The target is an HTH cro/C1-type domain-containing protein.

Target sequence: MPIDDLTALGQKMREARKGKSLTQQELSDLSHVSVKQIAKIEKGQMNPSFLILKALAKVLPISLDSLINPDVSPEDEGAGQMKMLYCSCPSEMRETLLHHTQETMKELTELSEKFETN

Starting antibody Fv, numbered sequentially along each chain: VH: EVQLLESGGGLVQPGGSLRLSCAASGFTSDDQTDSWVRQAPGKGLEWVSSIDYDGSSIYYADSVKGRFTISRDNSKNTLYLQMNSLRAEDTAVYYCARLDYSSDSNKTDKDVWGQGTTVTVSS VL: QAVLTQPASLSASPGASASLTCTLRSGIIVLQEFIYWYQQKPGSPPQYLLRYLTDSIKQQGSGVPSRFSGSKDASANAGILLISGLQSEDEADYYCMIIYNNRWVFGGGTKLTVL

In silico complex, binder last:
């Protein structure tokens, strides 16, 4: 039997909730989504509205992009370190930091591809 | 009241195998996670492995991945840890622990531990 | 760098208060993590004390006296276990733990001595 998209979403949400050590009631308290709705979503019995999904994603470490693109890796500790560096940067310099990080990533990818093609 | 009891510990040579059991009594729910945590002599606590009630999610510490296998038999309310390729650094007291993530917890503690079973890996 | 850092020892007098810290590594935000606390006496398994996320979202273990409480110091990125009205039986090892990416991560433990 194929797994439908709602079952896959529910499994990801439940795993993320347990990864934060939250009961369904505690997630309900933090997200303002009812316990009944959370339970239905986790069982694949409800297609959450965008606003419900947004409220849950603000509490749980699930990006909406990763739900659309399932090959994206889960957030790791390196991502948290990058967030801390970004947040510690003065706000007027944050765009510059992002730009240099993006340029670094582009250069590393291009360098890696040149070595691998030969 | 949930109670956990480990068994199956003992003395084993390096490279050997051992299977630990954790018998649970009392309340169960489908929103609980069972874990093995070990403590080497004179050392702190080290998480080893976890499994969800329905077996859908299984996690291992890097130090045991590929050598240890966690499993459960829900008909017997029993958690297992199959330990292969044992090393001296696996010597520890092994505890099982249960976290209950359900919203109904008035009659069940959220975090329950067993008394431990001792594993000694020595020549 | 260790994920959770606890001081190796702490001493306090009977009747006083002890504040045990559990500092999270850079990249893990203490305000977003449930901090679990355990007590362990020699020859015994760990005993669950409490877990703390916020003042409104927390849980005391069954039978754990209210003089044990949790809090956080956001500027230090640390969880705190406060033990007030210290008694001689509070002398024990204390561990903090978080569940991070579905993995349990323990601190190194603090030996509390009550003199």
């Amino acid at each position: 039997m194929p797994i439908d998209d709602l079952t896959a979403l529910g499994q990801k949400m439940r795993e993320a909730r347990k990864g934060k050590s939250l009961t369904q009631q505690e997630l309900s308290d933090l997200s303002h989504v009812s316990v009944k709705q959370i339970a239905k979503i986790e069982k694949g019995q409800m297609n959450p509205s965008f606003l419900i999904l947004k409220a849950l994603a603000k509490v749980l470490p699930i990006s909406l992009d990763s739900l659309i693109n399932p090959d994206v890796s889960p957030e790791d500790e390196g991502a948290g370190q990058m967030k801390m560096l970004y947040c510690s940067c003065p706000s007027e310099m944050r765009e510059t930091l992002l730009h240099h990080t993006q340029e670094t990533m582009k250069e590393l990818t291009e360098l890696s591809e040149k070595f691998e093609t030969n | 009241e949930v109670q956990l009891l480990e068994s199956g510990g003992g003395l084993v040579q390096p490279g050997g195998s051992l299977r630990l059991s954790c018998a649970a009594s009392g309340f169960t729910s489908d929103d609980q996670t069972d874990s093995w945590v070990r403590q080497a002599p004179g050392k702190g606590l080290e998480w080893v492995s976890s499994i969800d009630y329905d077996g859908s999610s299984i996690y291992y510490a890097d130090s045991v991945k590929g050598r240890f296998t966690i499993s459960r038999d829900n008909s017997k309310n029993t958690l297992y840890l199959q330990m292969n390729s044992l090393r001296a650094e696996d010597t520890a007291v092994y505890y099982c622990a249960r976290l209950d993530y359900s919203s109904d917890s008035n009659k069940t503690d959220k975090d329950v531990w067993g008394q431990g079973t001792t594993v000694t890996v020595s020549s | 760098q260790a994920v959770l850092t606890q001081p190796a020892s702490l001493s306090a007098s009977p009747g006083a208060s002890a504040s045990l810290t559990c500092t999270l590594r850079s990249g893990i935000i203490v305000l977003q993590e449930f901090i679990y606390w355990y007590q362990q006496k020699p020859g015994s398994p760990p005993q669950y004390l409490l877990r703390y996320l916020t003042d409104s979202i927390k849980q005391q273990g069954s039978g754990v006296p209210s003089r044990f409480s949790g809090s956080k110091d956001a500027s230090a990125n640390a969880g705190i276990l406060l033990i007030s009205g210290l008694q001689s039986e509070d002398e024990a090892d204390y561990y903090c733990m978080i569940i991070y990416n579905n993995r349990w991560v323990f601190g190194g433990g603090t030996k509390l001595t009550v003199l």

Every structure and binding outcome here comes from prediction, and none has been measured.

## Light-chain Tyr36Phe + Ile57Leu

Light-chain Tyr36 hydrogen-bonds to target Ser21, while light-chain Ile57 rests against target Glu26 and Leu30. What do two conservative swaps do?

The mutant is predicted to bind about as well as the starting design, which remains the current lead. Both residues keep their packing, and the lost hydrogen bond appears dispensable.

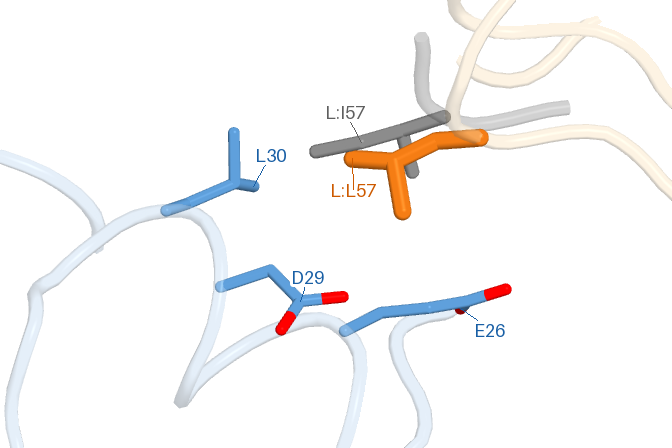
Light-chain Ile57Leu beside target Glu26, Asp29 and Leu30, with the old side chain gray, the new one orange and target residues blue. The close-ups each come from a single predicted structure, whose polar contacts are dashed; the discussion ignores those that don't recur across predictions.

## Heavy-chain Tyr101Phe

Heavy-chain Tyr101, in CDR-H3, lies against target Lys18 and Ser21. Does its hydroxyl matter?

Removing it is computed to be favorable, and this mutant becomes the current lead. Phenylalanine touches the same residues, so the contacts do not explain the gain. Perhaps the hydroxyl was shedding water without finding a partner.

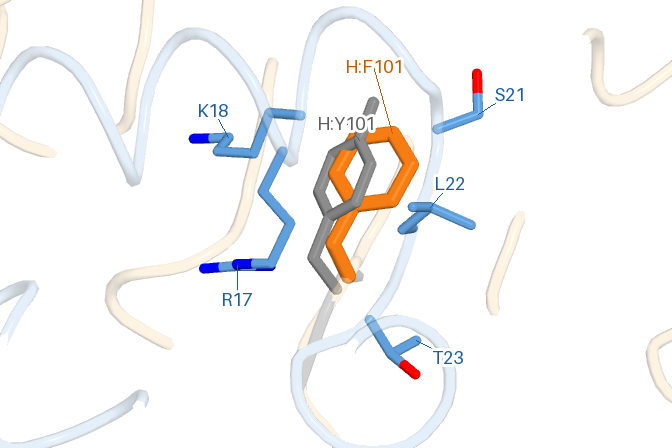
Heavy-chain Tyr101Phe near target Lys18 and Ser21.

## Heavy-chain Ser57Gly + light-chain Arg51Gln

Heavy-chain Ser57 grazes target Glu15. Light-chain Arg51, a framework residue, forms a salt bridge with target Glu26 and hydrogen-bonds to the target's Ser21 backbone. Can shorter residues serve?

The mutant is predicted to bind far worse and is dropped. Neither new residue keeps a steady contact. Losing arginine's charge and reach is the likelier cause, although the swaps are not tested separately.

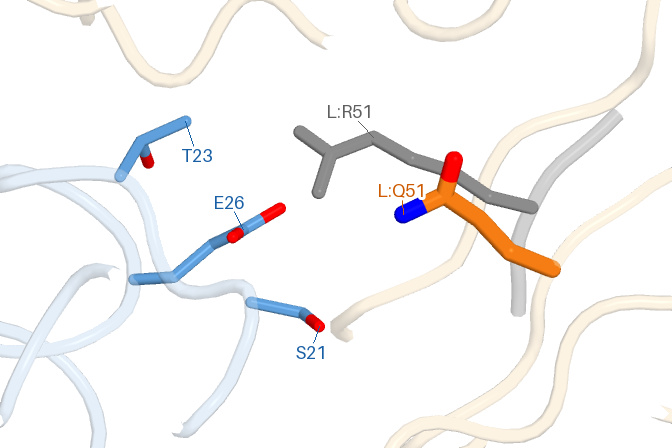
Light-chain Arg51Gln near target Ser21, Thr23 and Glu26.

## Light-chain Phe34Thr

The ring of light-chain Phe34 covers target Ser21, Leu22 and Glu26. How does a small polar residue compare?

This swap is computed to be unfavorable, so phenylalanine stays. Threonine touches target Ser21 and bonds to the target's Lys20 backbone. Hydrogen bonds appear elsewhere too, but light-chain Arg51 loses its hold, and heavy-chain Asp54 loses its salt bridge to target Arg14. That wider rearrangement may be the real cost.

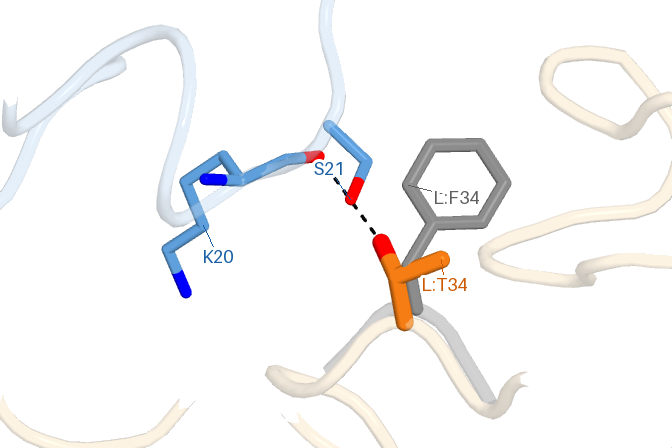
Light-chain Phe34Thr near target Lys20 and Ser21, with the old binder overlaid on the new pose.

## Light-chain Asn102His

Light-chain Asn102 only brushes target Glu15, Lys18 and Gly19. Does a ring make a difference?

Predicted binding is essentially unchanged, and the current lead stands. Histidine settles against target Glu15 while light-chain Ile99 leaves target Gly19, possibly an even trade.

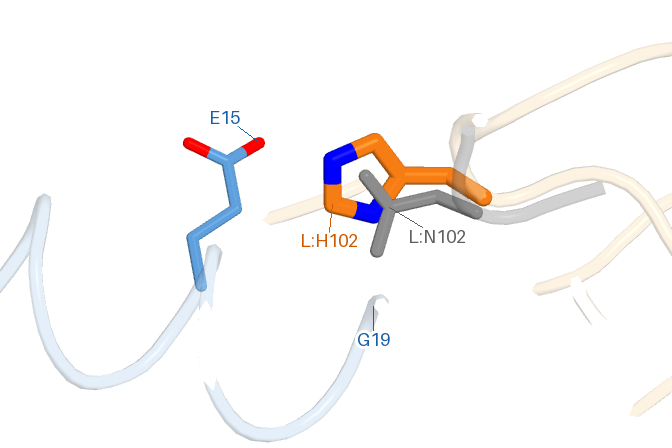
Light-chain Asn102His near target Glu15 and Gly19, with the old binder overlaid on the new pose.

## Heavy-chain Thr33Trp + Phe101Ile

Heavy-chain Thr33 skims target Lys18, and heavy-chain Phe101 presses on target Lys18 and Ser21. What if one position gains a ring and the other loses one?

The pair is predicted to bind worse and is set aside. Both new residues contact target Lys18, and isoleucine's backbone bonds to target Arg17. However, heavy-chain Asp54 loses its salt bridge to target Arg14, and heavy-chain Tyr59 its hydrogen bond to target Glu15. Either swap could be disturbing these neighbors.

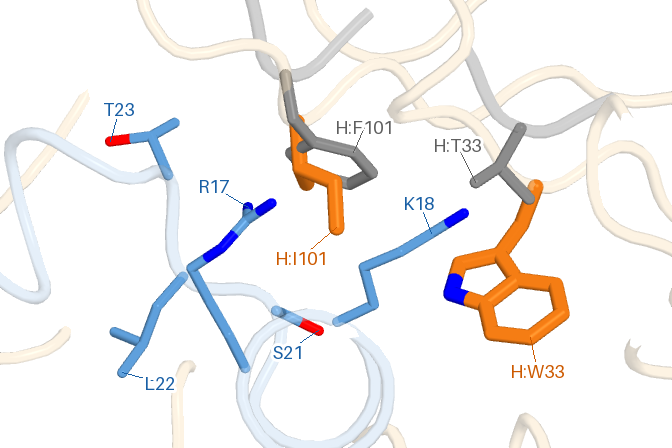
Heavy-chain Thr33Trp + Phe101Ile near target Arg17, Lys18 and Ser21.

## Heavy-chain Gln32Ser + light-chain Phe34Val

Heavy-chain Gln32 just reaches target Lys18, while light-chain Phe34 spans target Ser21, Leu22 and Glu26. What happens when both shrink?

The combination is computed to be neutral and is not kept. Valine retains only target Ser21, but serine's backbone bonds to target Lys18, and light-chain Arg51 keeps its contacts. The ring therefore seems replaceable in some settings.

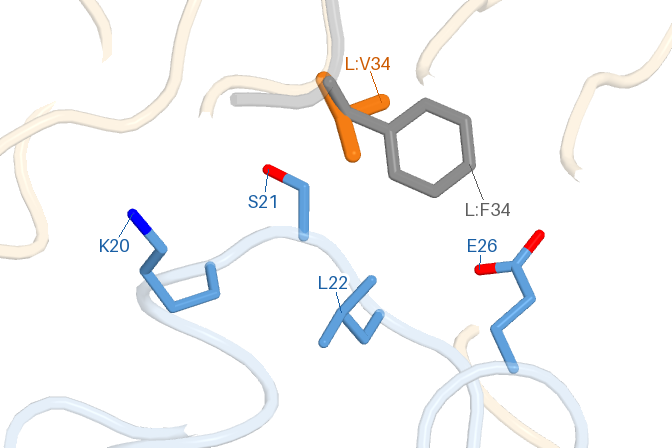
Light-chain Phe34Val near target Ser21, Leu22 and Glu26.

## Heavy-chain Ser57Phe

Heavy-chain Ser57, in CDR-H2, makes only glancing contact with target Glu15. How does a bulky aromatic fare here?

It is predicted to bind better, giving a new current lead. Phenylalanine lies across target Gln11, Arg14 and Glu15, although light-chain Leu53 eases away from target Leu30. Long polar side chains have hydrocarbon stems, and covering these along the helix probably supplies the gain.

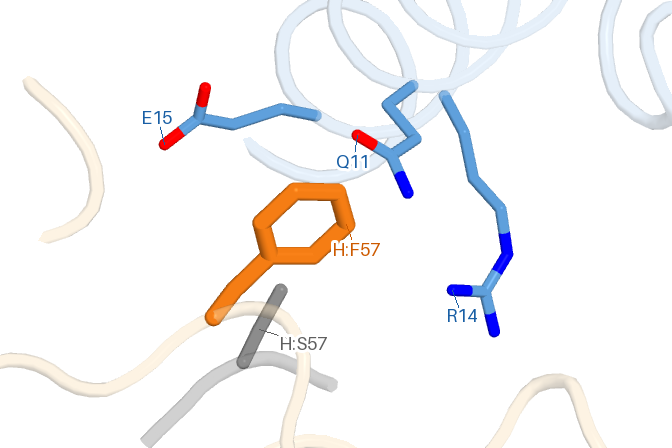
Heavy-chain Ser57Phe near target Gln11, Arg14 and Glu15.

## Heavy-chain Asp52Asn + light-chain Asn102Asp

Heavy-chain Asp52 forms a salt bridge with target Arg14, and light-chain Asn102 sits loosely by target Glu15, Lys18 and Gly19. Can the negative charge move between them?

The move is computed to be strongly unfavorable and is discarded. The bridge disappears, the new aspartate faces like-charged target Glu15, and heavy-chain Phe57 slips off target Gln11 and Arg14. Heavy-chain Asp30 picks up that arginine, apparently without compensating. Lost attraction and added repulsion may both contribute.

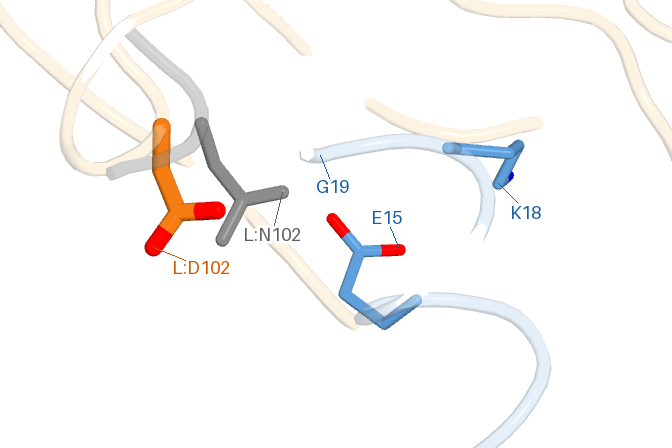
Light-chain Asn102Asp near target Glu15, Lys18 and Gly19.

## Light-chain Asn102Tyr

Light-chain Asn102 still hovers at the edge of target Glu15, Lys18 and Gly19. What does tyrosine offer?

The prediction hardly moves, so asparagine remains. Tyrosine leans on target Glu15 and Gly19, suggesting that extra packing here is worth little.

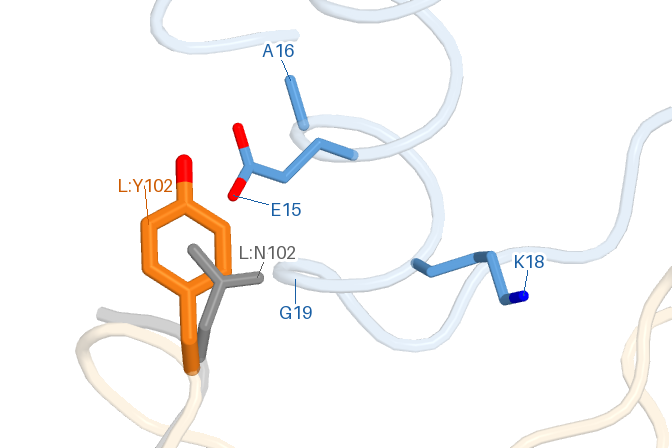
Light-chain Asn102Tyr near target Glu15 and Gly19.

## Heavy-chain Gln32Trp + Tyr59His

Heavy-chain Gln32 bonds through its backbone to target Lys18, and heavy-chain Tyr59 touches and hydrogen-bonds to target Glu15. Do different side chains alter the picture?

This mutant is predicted to bind similarly and is not adopted. Those contacts persist amid some shifts nearby, plausibly because histidine can also donate a hydrogen bond and tryptophan offers the same backbone.

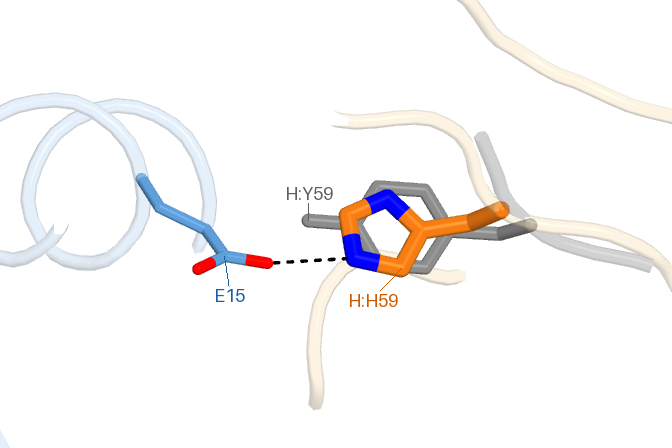
Heavy-chain Tyr59His near target Glu15.

## Heavy-chain Tyr59Met + Phe101Thr

Heavy-chain Tyr59 engages target Glu15, while heavy-chain Phe101 covers target Lys18 and Ser21. Are their rings needed?

Far worse binding is predicted without them, and both stay. Methionine finds no steady partner, threonine trades target Lys18 for Leu22 and Thr23, and heavy-chain Phe57 loses much of its packing. The cost probably reflects a looser fit along the helix, though neither swap can be singled out.

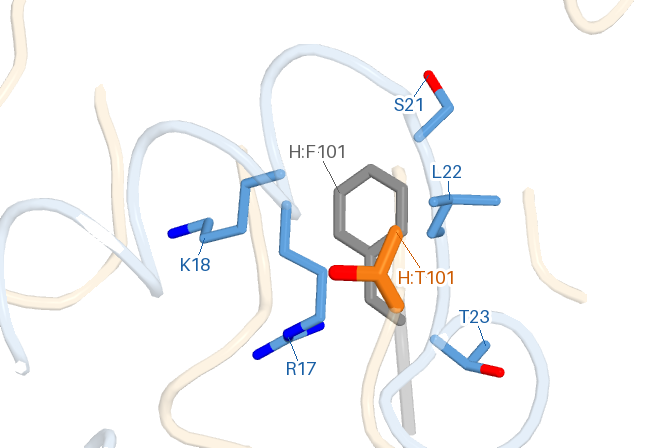
Heavy-chain Phe101Thr near target Lys18, Ser21, Leu22 and Thr23.

## Light-chain Thr54Ser

Light-chain Thr54 has no lasting contact with the target. Does removing a methyl group register?

The swap is computed to be neutral and is left behind. Serine makes no steady contact either, which likely explains the result.

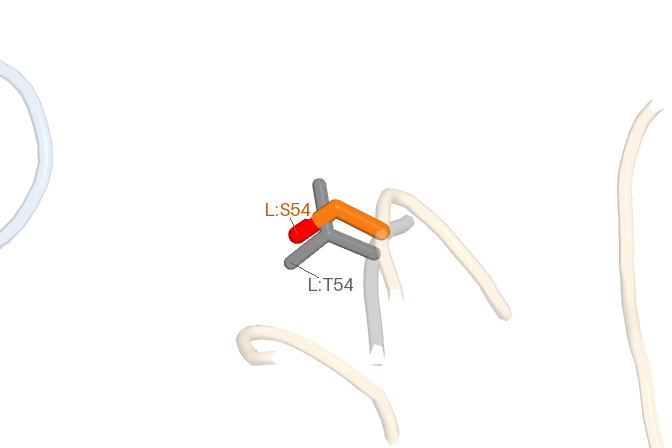
Light-chain Thr54Ser, with no target residue close enough to draw.

## Heavy-chain Gln32Ser

The backbone of heavy-chain Gln32 hydrogen-bonds to target Lys18. What does serine do on its own?

Predicted binding stays level, and glutamine is retained. Serine only grazes that lysine, so the bond seems to contribute little.

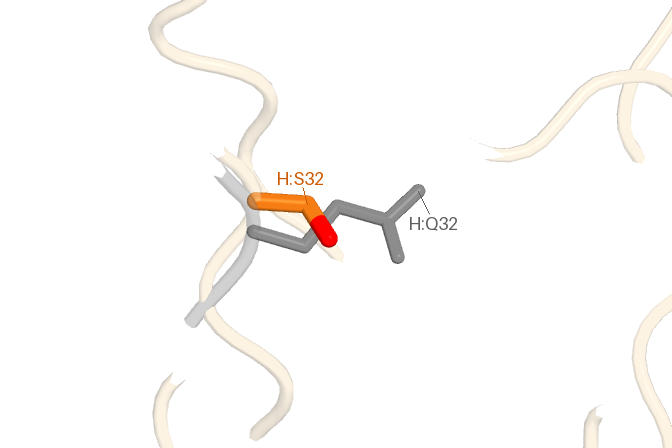
Heavy-chain Gln32Ser, with no target residue within drawing distance.

## Light-chain Leu53Ser

Light-chain Leu53 lightly touches target Leu22 and Leu30. Can serine take its place?

The mutant is predicted to bind worse, so leucine stays. Serine has no steady target contact. Such faint contacts hardly explain the drop, but leucine may shelter a hydrophobic patch or support its own loop.

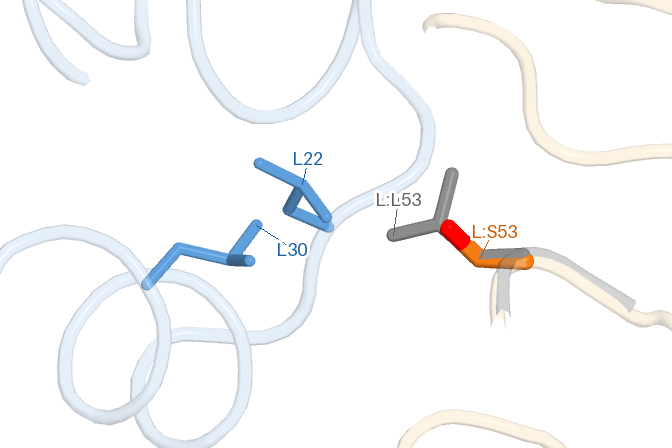
Light-chain Leu53Ser near target Leu22 and Leu30.

## Heavy-chain Ser103Asp + Lys110Met

Heavy-chain Ser103 hydrogen-bonds to target Thr23, while heavy-chain Lys110 has no regular target partner. What follows from making CDR-H3 more negative?

The pair is computed to be favorable, and both swaps enter the current lead. Aspartate keeps the existing bond, rests against target Gln25 and bonds to its backbone. Methionine makes no steady contact, and light-chain Tyr36 regains its bond to target Ser21. The carboxylate, a good hydrogen-bond acceptor, is a plausible cause, but an indirect effect of methionine cannot be excluded.

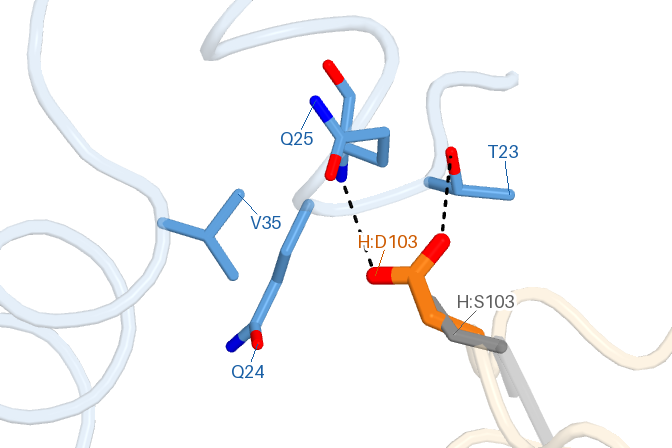
Heavy-chain Ser103Asp near target Thr23, Gln24 and Gln25.

## Light-chain Gln32Glu

Light-chain Gln32 brushes target Lys20. What does an opposite charge do beside that lysine?

No clear change is predicted, and the current lead holds. Glutamate bonds to the lysine through its backbone and forms no salt bridge, so its charge seems to go unused.

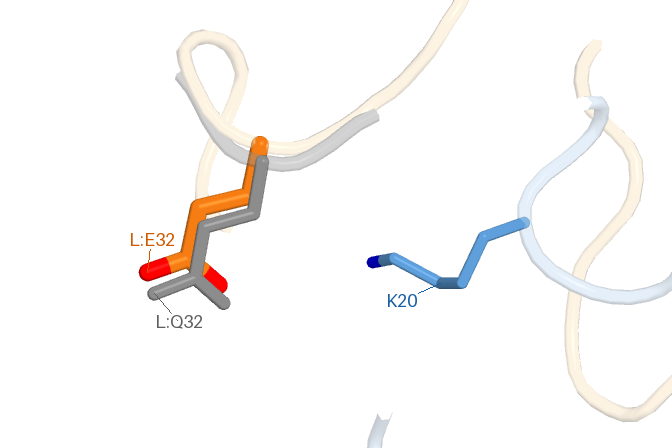
Light-chain Gln32Glu near target Lys20.

## What this target wants

The best design carries heavy-chain Ser57Phe + Tyr101Phe + Ser103Asp + Lys110Met. It is predicted to bind far better than the start, with a confidently modelled interface.

Final sequence: VH: EVQLLESGGGLVQPGGSLRLSCAASGFTSDDQTDSWVRQAPGKGLEWVSSIDYDGSFIYYADSVKGRFTISRDNSKNTLYLQMNSLRAEDTAVYYCARLDFSDDSNKTDMDVWGQGTTVTVSS VL: QAVLTQPASLSASPGASASLTCTLRSGIIVLQEFIYWYQQKPGSPPQYLLRYLTDSIKQQGSGVPSRFSGSKDASANAGILLISGLQSEDEADYYCMIIYNNRWVFGGGTKLTVL

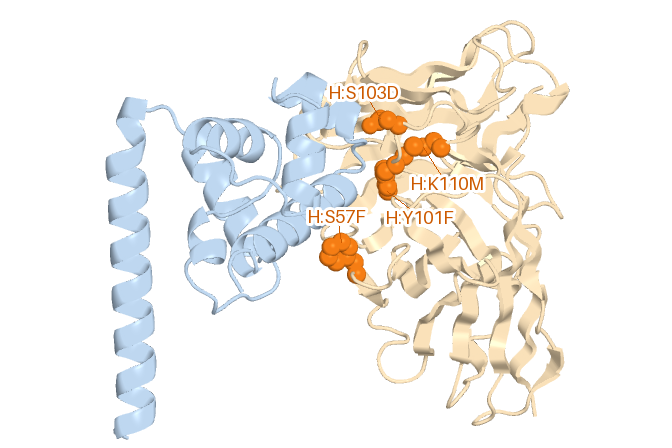
The final complex, with the target pale blue, the binder pale orange and side chains that differ from the start as orange spheres.

The predictions favor aromatic packing surrounded by matched polar groups. Heavy-chain positions 57 and 101 suit phenylalanine, lying along the target from Gln11 to Ser21. Heavy-chain Asp31 pairs with target Arg17 and Lys18, a hydrogen-bonding ring at heavy-chain 59 meets target Glu15, and heavy-chain Asp103 reaches target Thr23 and Gln25. Light-chain Arg51 and Glu33 complement target Glu26 and Lys20 respectively, while light-chain 34 and 53 appear to prefer hydrophobic side chains.

The predictions argue against small polar residues at those last two positions. With less certainty, because the swaps come in pairs, they also discourage removing the charge of light-chain Arg51 or heavy-chain Asp52, losing the ring at heavy-chain 101, and placing an acid beside target Glu15.